# A nanobody interface with a DUF3144 domain-containing protein

The target is a DUF3144 domain-containing protein from Burkholderiaceae: MTLETTLQQFQDSLPGTDAFVTVKKATRELIDADPAHAAAYFLLYGFARSYVLLYEDQAVTMDFAEAAKQELLGYMQGIARTLHGESAALLAEMNRIVSAYQGGKKTF

The starting nanobody, numbered sequentially like the target, is: QLQLVESGGGLVQAGGSMRLSCAASRNIINYLVGWHRQAPGKQRELVAKIFRELIFYADSVKGRFTISRDNTKNTVYLQMNSLKVEDTAVYYCAAAGLFAFEDYWGQGTQVTVSS

A model of the two together, with the target as the first chain:
């Protein structure tokens, strides 16, 4: 299992809680399997877990679920693009993601 | 570690009211806090949860129970009105941090509704 495989599964999934559960479980496993990138996996894990905790018991509109999917997908794509390159590039991408997350109302 | 202590349970007649309290050992503004219950022989079920302005109730208690938070006391309340015998259970407070691996649980408080 890799982040890229998890990303492809998520991209192909229907929007909603089940898709976020899959990402949560996969990134939790990646923390243990690839500890050199644990911080990147933990960041994505936290986003997925947040959505699950907030919305697993509630109906949401399809527009809301789609927006949440696109937001997490964007973060996953950024991490995947930088994961195997220079450590400074990965750190910069993680910082960009955190700043983007802090700067607005998020679906998670 | 975050510690949660439930209180306020006891014996009450059907149709009565009771308020449960969940006191946290530290600030819980960034935690999702929920009340769960477990009746004898049944699985634990979510009753209500609160995170900031977001509130959820199980259908079985909607309109009768109210969850609220007092951030100055690090306490979450469950006001239970129009109690039914079916509400008899051990009630547990749980808190989940959004960037945490595990949830925190209290030890529970018994609520018994007699006819």
């Amino acid at each position: 299992m890799t982040l890229e495989t998890t990303l492809q599964q998520f991209q192909d999934s229907l929007p909603g809680t089940d898709a976020f559960v899959t990402v949560k479980k996969a990134t939790r496993e990646l923390i243990d399997a690839d500890p050199a990138h644990a911080a990147a996996y933990f960041l994505l894990y936290g986003f997925a877990r947040s959505y699950v905790l907030l919305y697993e018991d509630q109906a949401v509109t399809m527009d809301f679920a789609e927006a949440a999917k696109q937001e997490l997908l964007g973060y996953m794509q950024g991490i995947a693009r930088t994961l195997h390159g220079e450590s400074a590039a990965l750190l910069a991408e993680m910082n960009r993601i955190v700043s983007a997350y802090q700067g607005g109302k998020k679906t998670f | 570690q975050l510690q949660l202590v439930e209180s306020g349970g006891g014996l009450v007649q059907a149709g009565g009211s009771m308020r449960l309290s969940c006191a946290a050992s530290r600030n819980i503004i960034n935690y999702l806090v929920g009340w769960h219950r477990q009746a004898p022989g049944k699985q634990r079920e979510l009753v209500a949860k609160i995170f900031r302005e977001l509130i959820f109730y199980a259908d079985s208690v909607k309109g009768r129970f109210t969850i609220s938070r007092d951030n100055t006391k690090n306490t979450v309340y469950l006001q239970m009105n129009s109690l039914k015998v079916e509400d008899t259970a051990v009630y547990y407070c749980a808190a989940a941090g959004l960037f945490a691996f595990e949830d925190y649980w209290g030890q529970g408080t018994q609520v018994t509704v007699s006819s």

All structures here are computed, and each effect on binding is judged from the modelled interface rather than measured.

## Contacts around target S50 and L53

The first variant combines two swaps in the binder's CDR3, A96V and L98Q. In the starting design, which serves as the parent, A96 rests against target L53 and L98 against target S50. Predicted affinity falls, and the parent is kept. The variant has no reliably modelled position on the target, so its contacts cannot be read. Either the added bulk of valine or the polar amide of glutamine could be responsible.

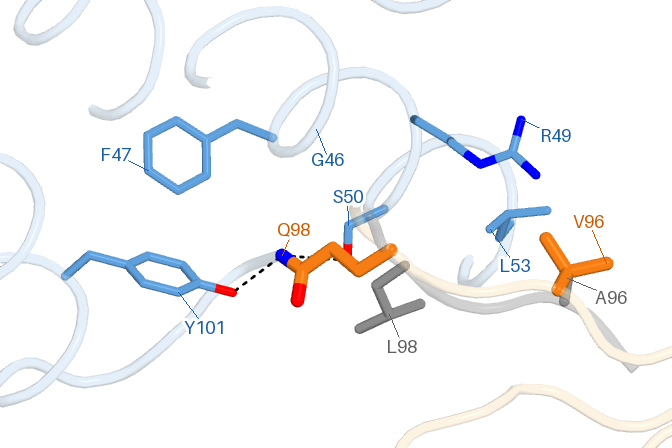
Binder swaps A96V and L98Q beside target R49, S50 and L53, with old side chains in gray, new ones in orange and target residues in blue. The close-ups each come from a single predicted structure, whose polar contacts are dashed; only those that persist from model to model count as bonds in the text.

In CDR1, L32I alters a binder leucine that touches target L53 and L54. The variant is expected to be a weaker binder, so L32 stays. Its placement on the target is uncertain. Because the two side chains share their size and hydrophobic character, the likely issue is shape: isoleucine branches closer to the backbone and may fit the pair of target leucines less well.

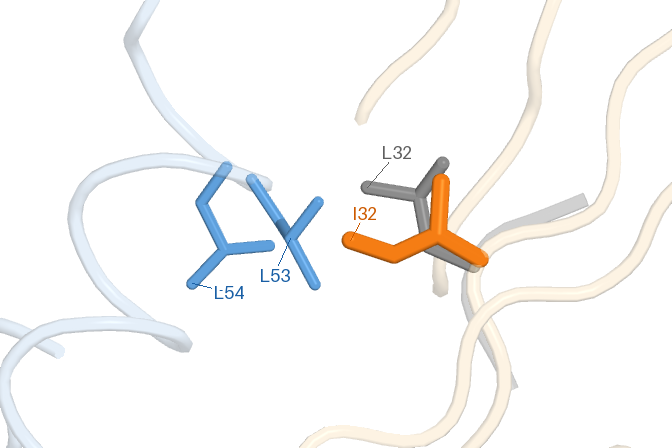
Binder swap L32I beside target L53 and L54.

L98A shortens the CDR3 side chain lying against target S50 to a methyl group. Predicted affinity rises, and this variant becomes the parent. A98 still touches S50, so the rest of the leucine is unnecessary for that contact. A plausible reading is that the loop runs close to the target helix here and settles more easily with a small residue.

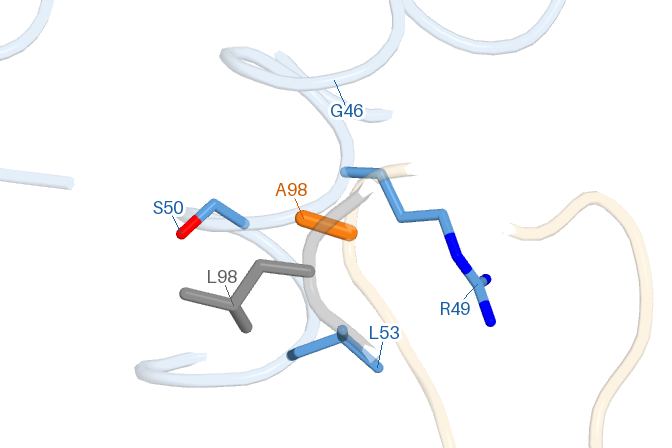
Binder swap L98A with target G46, R49, S50 and L53.

## CDR3 and the flanking salt bridges

The next variant pairs K49W in CDR2 with F101D in CDR3. Binder K49 forms a salt bridge with target D57 and a hydrogen bond to the backbone of target L53, while binder F101 lies among target R28, I31, F42 and Y45. The pair is predicted to be very harmful and is dropped. No dependable complex emerges. Tryptophan cannot supply lysine's charge, and aspartate cannot cover a largely hydrophobic patch, even with an arginine nearby, so either swap might account for the loss.

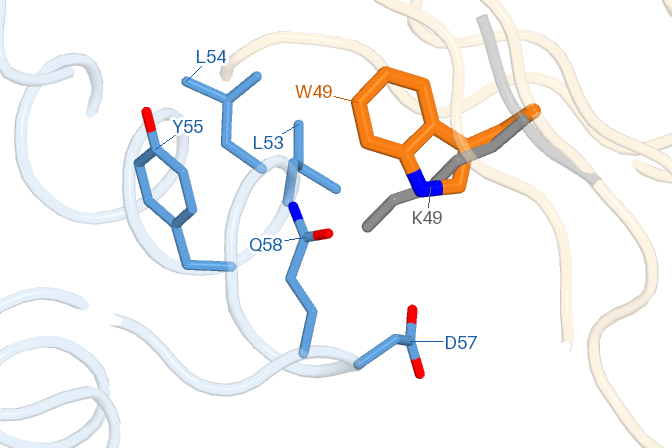
Binder swap K49W, overlaid on the parent's pose, near target L53, L54 and D57.

A96V is now made alone, enlarging the binder alanine that meets target L53. Predicted affinity falls sharply, and alanine is retained. Although the bound arrangement is unresolved, this time the effect belongs to a single swap. Valine's two extra methyl groups probably crowd L53 or distort the base of CDR3.

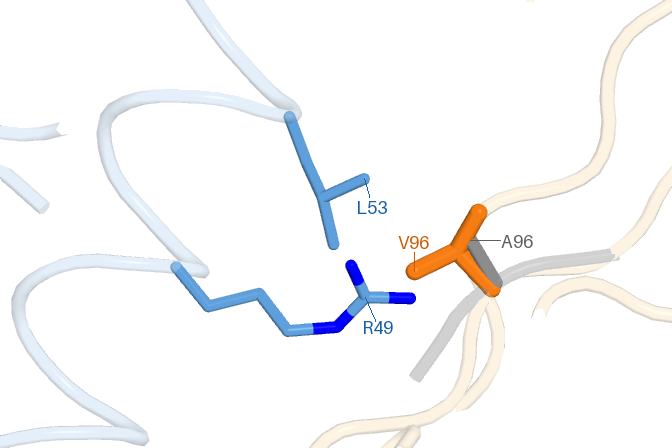
Binder swap A96V, superimposed on the parent's pose, with target R49 and L53.

F99W and A100D change adjacent CDR3 residues. In the parent, F99 contacts target F42, L43 and G46, and the backbone of A100 hydrogen bonds to target Y45 and R49. The result is expected to be a much stronger binder, and both swaps pass into the new parent.

W99 keeps the contacts with F42 and G46, reaches target F47 in place of L43, and forms a hydrogen bond to the backbone of F42. D100 retains only the backbone bond to R49, with no salt bridge modelled. Elsewhere, binder A98 gains contact with target G46 and binder F56 loses target Q58. The indole is an attractive explanation, since it offers both a broad face and an NH donor, but this variant cannot separate the two swaps.

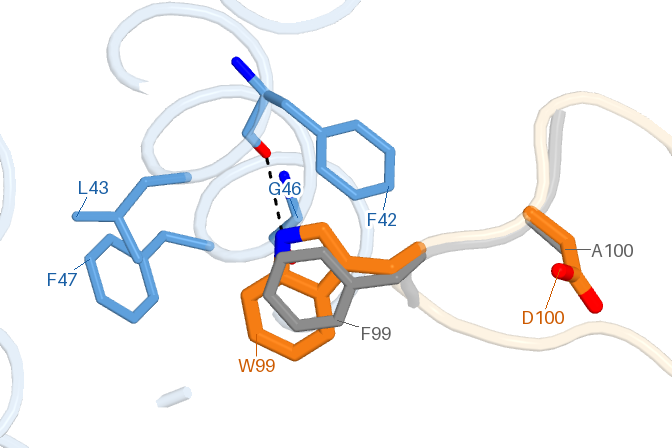
Binder swaps F99W and A100D with target F42, L43, G46 and F47.

A98S and D103Q modify the binder alanine that sits against target G46 and S50 and the aspartate that forms a salt bridge with target R49. A large fall in predicted affinity leaves the parent unchanged. The model cannot place this variant with confidence. Glutamine gives up the charge that complements R49, and serine may bring an unpaired hydroxyl into a tight space, though their separate costs are unknown.

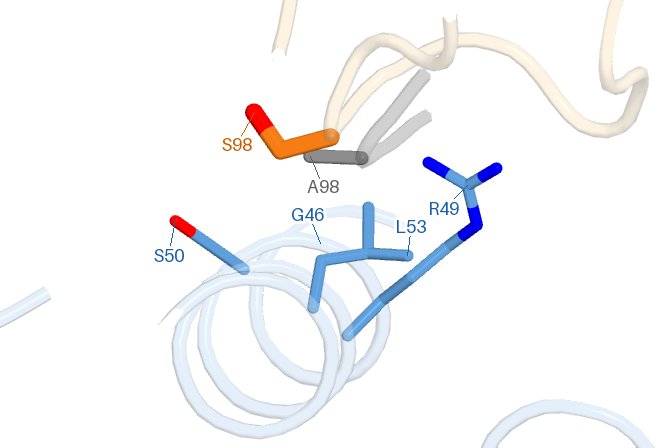
Binder swap A98S near target G46, R49 and S50.

## CDR2 and the aromatic residues of CDR3

L54R in CDR2 comes together with F101Y in CDR3. Binder L54 leans on target L54 and Y55 in the parent, and F101 covers target R28, I31, F42 and Y45. The combination is predicted to be helpful and is carried forward.

R54 still touches target L54 and adds hydrogen bonds to target Y55 and the backbone of target K106. Y101 holds R28, F42 and Y45 but no longer meets I31. Neighbouring contacts also shift: binder L32 gains target L54, binder F56 regains target Q58, and binder K49 bonds to the backbone of target L54 while losing its packing against D57. Arginine may suit this site by combining a nonpolar stem with a hydrogen bonding tip, although the gain cannot be assigned to either swap.

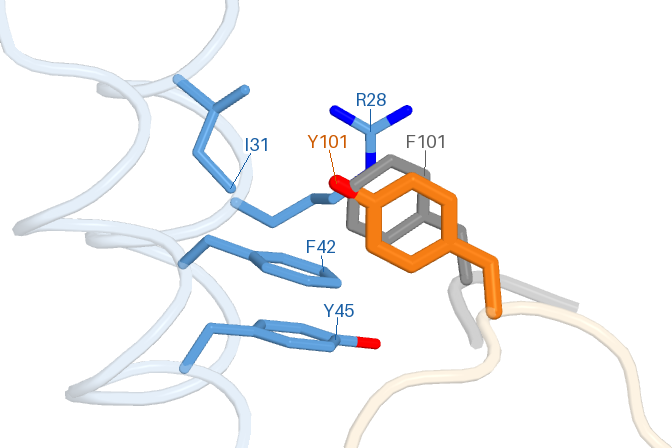
Binder swap F101Y among target R28, I31, F42 and Y45.

W99F and D100S act on the middle of CDR3, where W99 covers target F42, G46 and F47 and bonds to the F42 backbone, and the backbone of D100 bonds to target R49. This variant is expected to be a far weaker binder and is set aside. F99 lacks both the hydrogen bond and the F47 contact, whereas the S100 backbone bonds to target Y45 as well as R49. Binder L32 also loses target L54, and binder A98 loses G46. The extra bond at position 100 apparently cannot offset these losses.

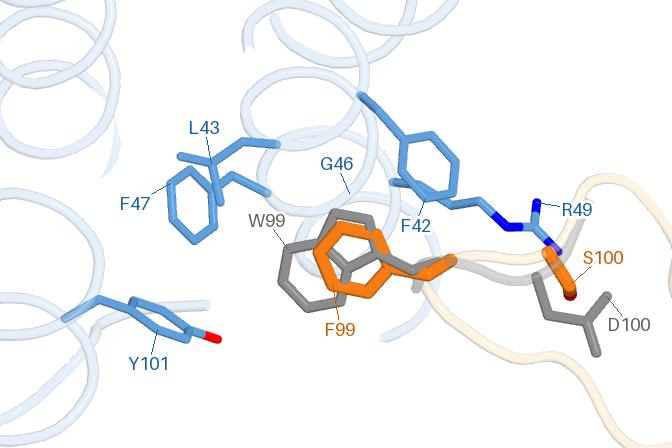
Binder swaps W99F and D100S with target F42, G46, F47 and R49.

Another variant joins W99F to F56L, replacing both the indole on target F42, G46 and F47 and the CDR2 ring on target Q58. Predicted affinity falls steeply, so neither swap is kept. L56 touches target D57 instead, and F99 meets F42, L43 and G46 without a hydrogen bond. Binder R54 gains packing on target Y55 but loses its bond to K106, while binder L32 and K49 lose their links to target L54. The cost may therefore be spread over several loops.

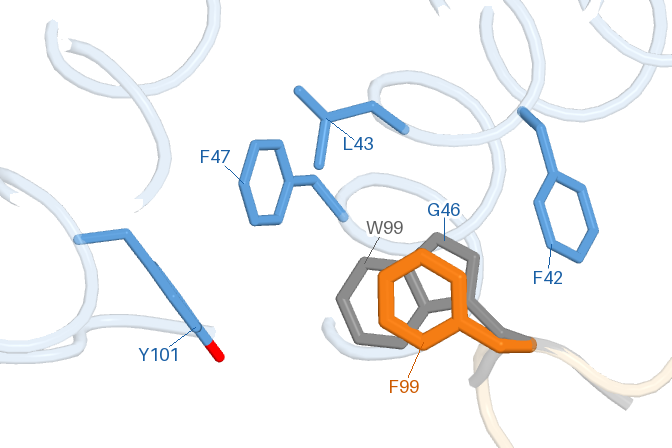
Binder swap W99F beside target F42, L43, G46 and F47.

W99Y and Y101T change the two binder rings that share target F42, the first also contacting G46 and F47 and the second R28 and Y45. Together they are predicted to be strongly harmful, and the parent stands. There is no trustworthy geometry to inspect. Tyrosine presents its donor in a different place from tryptophan, and threonine is much smaller than a ring, so both parts of the grip on F42 may suffer.

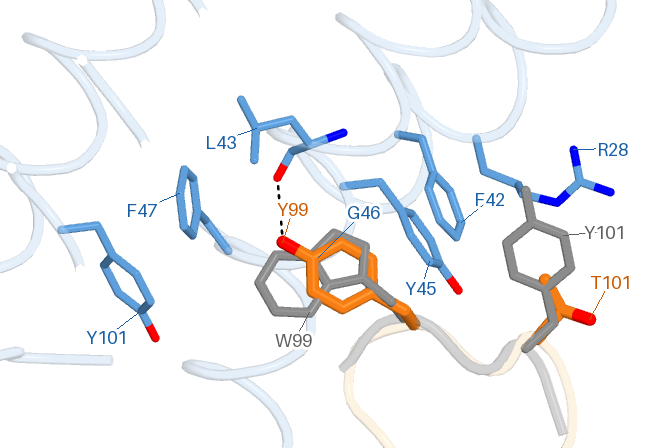
Binder swaps W99Y and Y101T with target R28, F42, Y45 and F47.

R52A removes a CDR2 arginine lying near the similarly charged target K106, and the accompanying Y101I replaces the ring on target R28, F42 and Y45. A much weaker binder is expected, and the variant is discarded. A52 has no persistent partner on the target, and I101 reaches only R28. The lost contacts with F42 and Y45 probably outweigh any relief of repulsion, suggesting that hydrophobicity alone is insufficient at binder position 101.

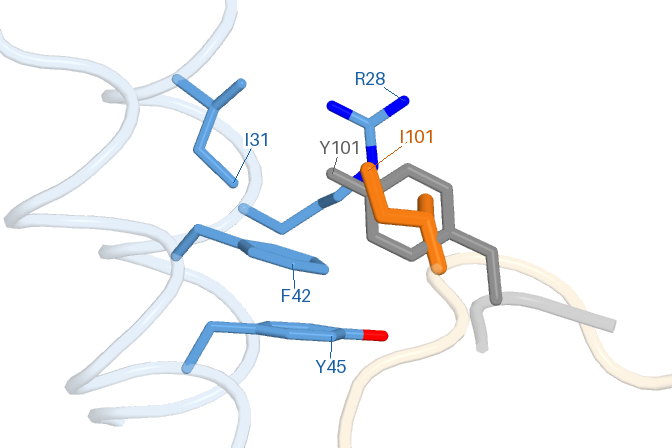
Binder swap Y101I with target R28, I31, F42 and Y45.

Made alone, W99F replaces only the indole that spans target F42, G46 and F47 and bonds to the F42 backbone. Predicted affinity falls by a wide margin, and W99 remains. Phenylalanine preserves the packing on F42 and G46 but loses F47 and the hydrogen bond. This isolates the value of tryptophan, which probably comes from filling the space over the glycine while bonding to the helix backbone.

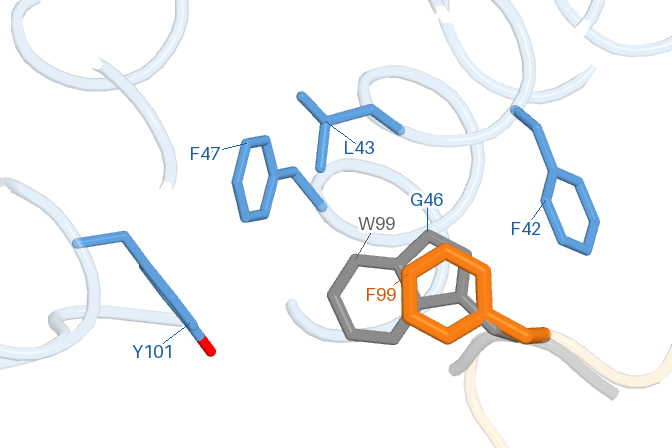
The single binder swap W99F with target F42, L43, G46 and F47.

A98L with W99F enlarges the binder residue on target G46 and S50 while shrinking its neighbour on F42, G46 and F47. The pair is predicted to be very harmful and is not adopted. No convincing docking arrangement is found. The outcome agrees with the single swaps at both positions, and suggests that bulk at 98 cannot stand in for bulk at 99.

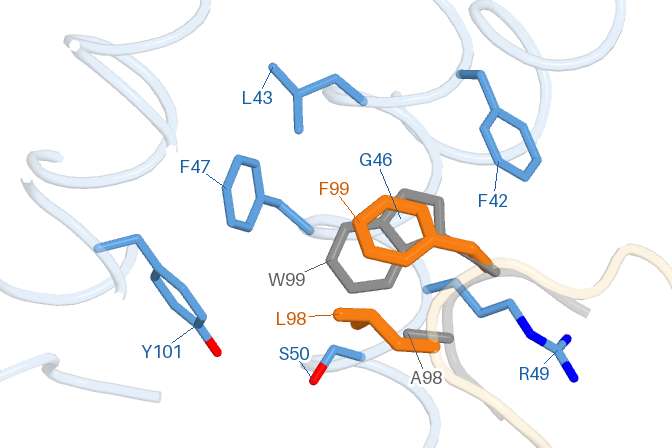
Binder swaps A98L and W99F near target F42, G46, F47 and S50.

W99F and Y101F put phenylalanine at both aromatic sites, where the parent contacts target F42, G46 and F47 through W99 and target R28, F42 and Y45 through Y101. Predicted affinity falls, and the parent is retained. F99 again lacks F47 and the hydrogen bond, while F101 keeps the tyrosine's partners and adds target I31. The decline is milder than with W99F alone, which hints that the hydroxyl of binder Y101 is dispensable.

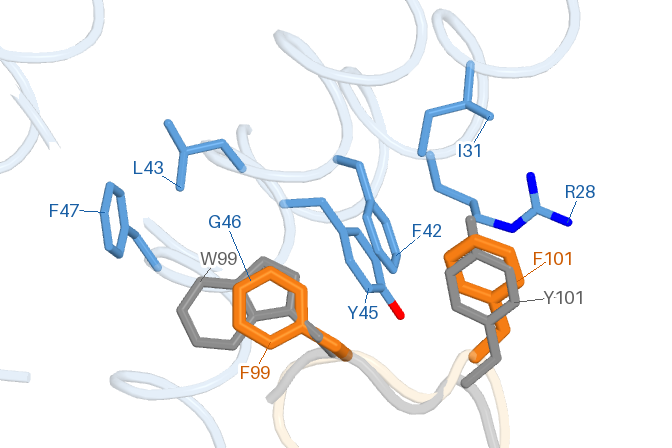
Binder swaps W99F and Y101F with target R28, I31, F42, Y45 and F47.

## The sites near target K106 and R28

R52E reverses the binder charge next to target K106, and Y101Q places an amide where the ring meets target R28, F42 and Y45. The double variant is expected to be a weaker binder and does not replace the parent. Q101 maintains the ring's contacts and adds a hydrogen bond to R28. E52 makes no lasting contact, and binder R54 loses its bond to the K106 backbone. These contacts do not clearly explain the result, though glutamine may cover the patch less effectively than a ring.

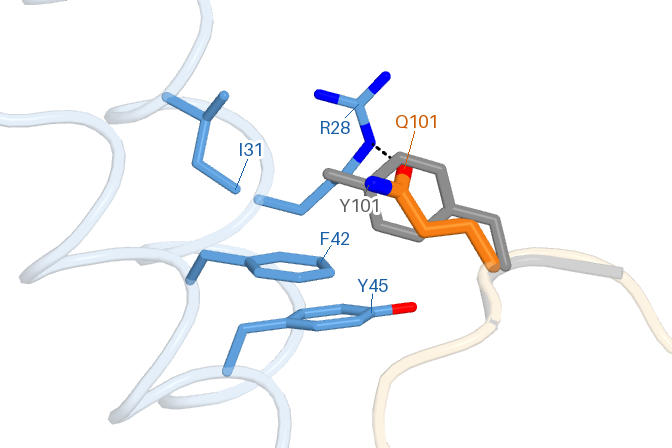
Binder swap Y101Q among target R28, I31, F42 and Y45.

R52E by itself changes the arginine near target K106 and leaves binder Y101 in place. Predicted affinity rises, and the swap is kept. E52 still has no stable target partner, and binder R54 again loses its bond to K106, so the benefit plausibly comes from removing repulsion between positive charges. The comparison also points to Y101Q as the harmful swap in the preceding pair.

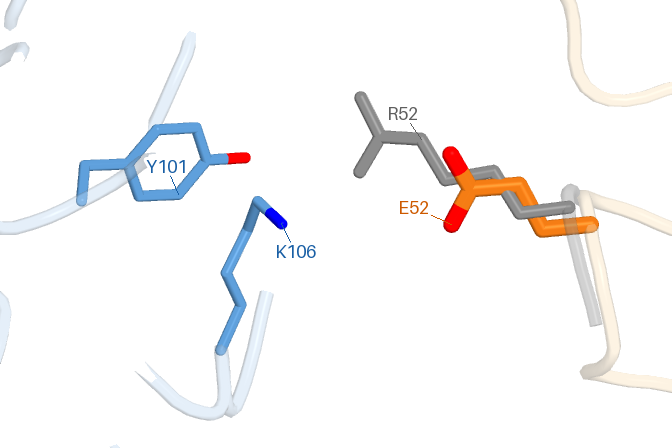
Binder swap R52E near target Y101 and K106.

## The interface as a whole

The best design carries R52E, L54R, L98A, F99W, A100D and F101Y. Its interface is modelled with confidence, and it is expected to be a much stronger binder than the starting nanobody.

Its sequence is: QLQLVESGGGLVQAGGSMRLSCAASRNIINYLVGWHRQAPGKQRELVAKIFEERIFYADSVKGRFTISRDNTKNTVYLQMNSLKVEDTAVYYCAAAGAWDYEDYWGQGTQVTVSS

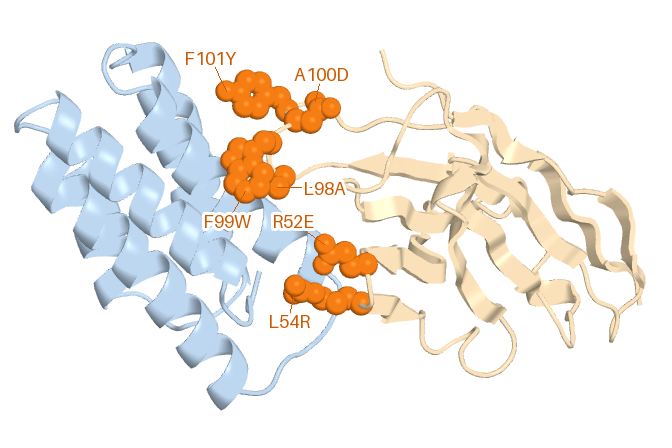
The whole final complex, with the target in pale blue, the binder in pale orange and side chains that differ from the start as orange spheres.

The predictions favor a CDR3 that fits closely along the target helix from F42 to L53. Binder position 99 shows a clear preference for tryptophan, which lies over target G46, reaches F47 and bonds to the F42 backbone. Position 101 is best served by an aromatic ring against target R28, F42 and Y45, with no demonstrated advantage of tyrosine over phenylalanine. Alanine is preferred at 96 and 98. Target R49 is held by the backbones of binder G97 and D100 and by a salt bridge from D103.

Around this core, the favored designs keep binder L32 and F51 on target L54, binder F56 by target Q58, and binder K49 paired with target D57. Glutamate is preferred to arginine at binder position 52, near target K106. Binder R54 offers a hydrogen bond to target Y55, but its individual value, like that of binder K49, F56, D100 and D103, rests only on paired swaps.

The predictions argue against the larger residues tried at binder positions 96 and 98, isoleucine at 32, a smaller ring at 99, a nonaromatic residue at 101 and a positive charge at 52. With less certainty, they also favor leaving both salt bridges intact.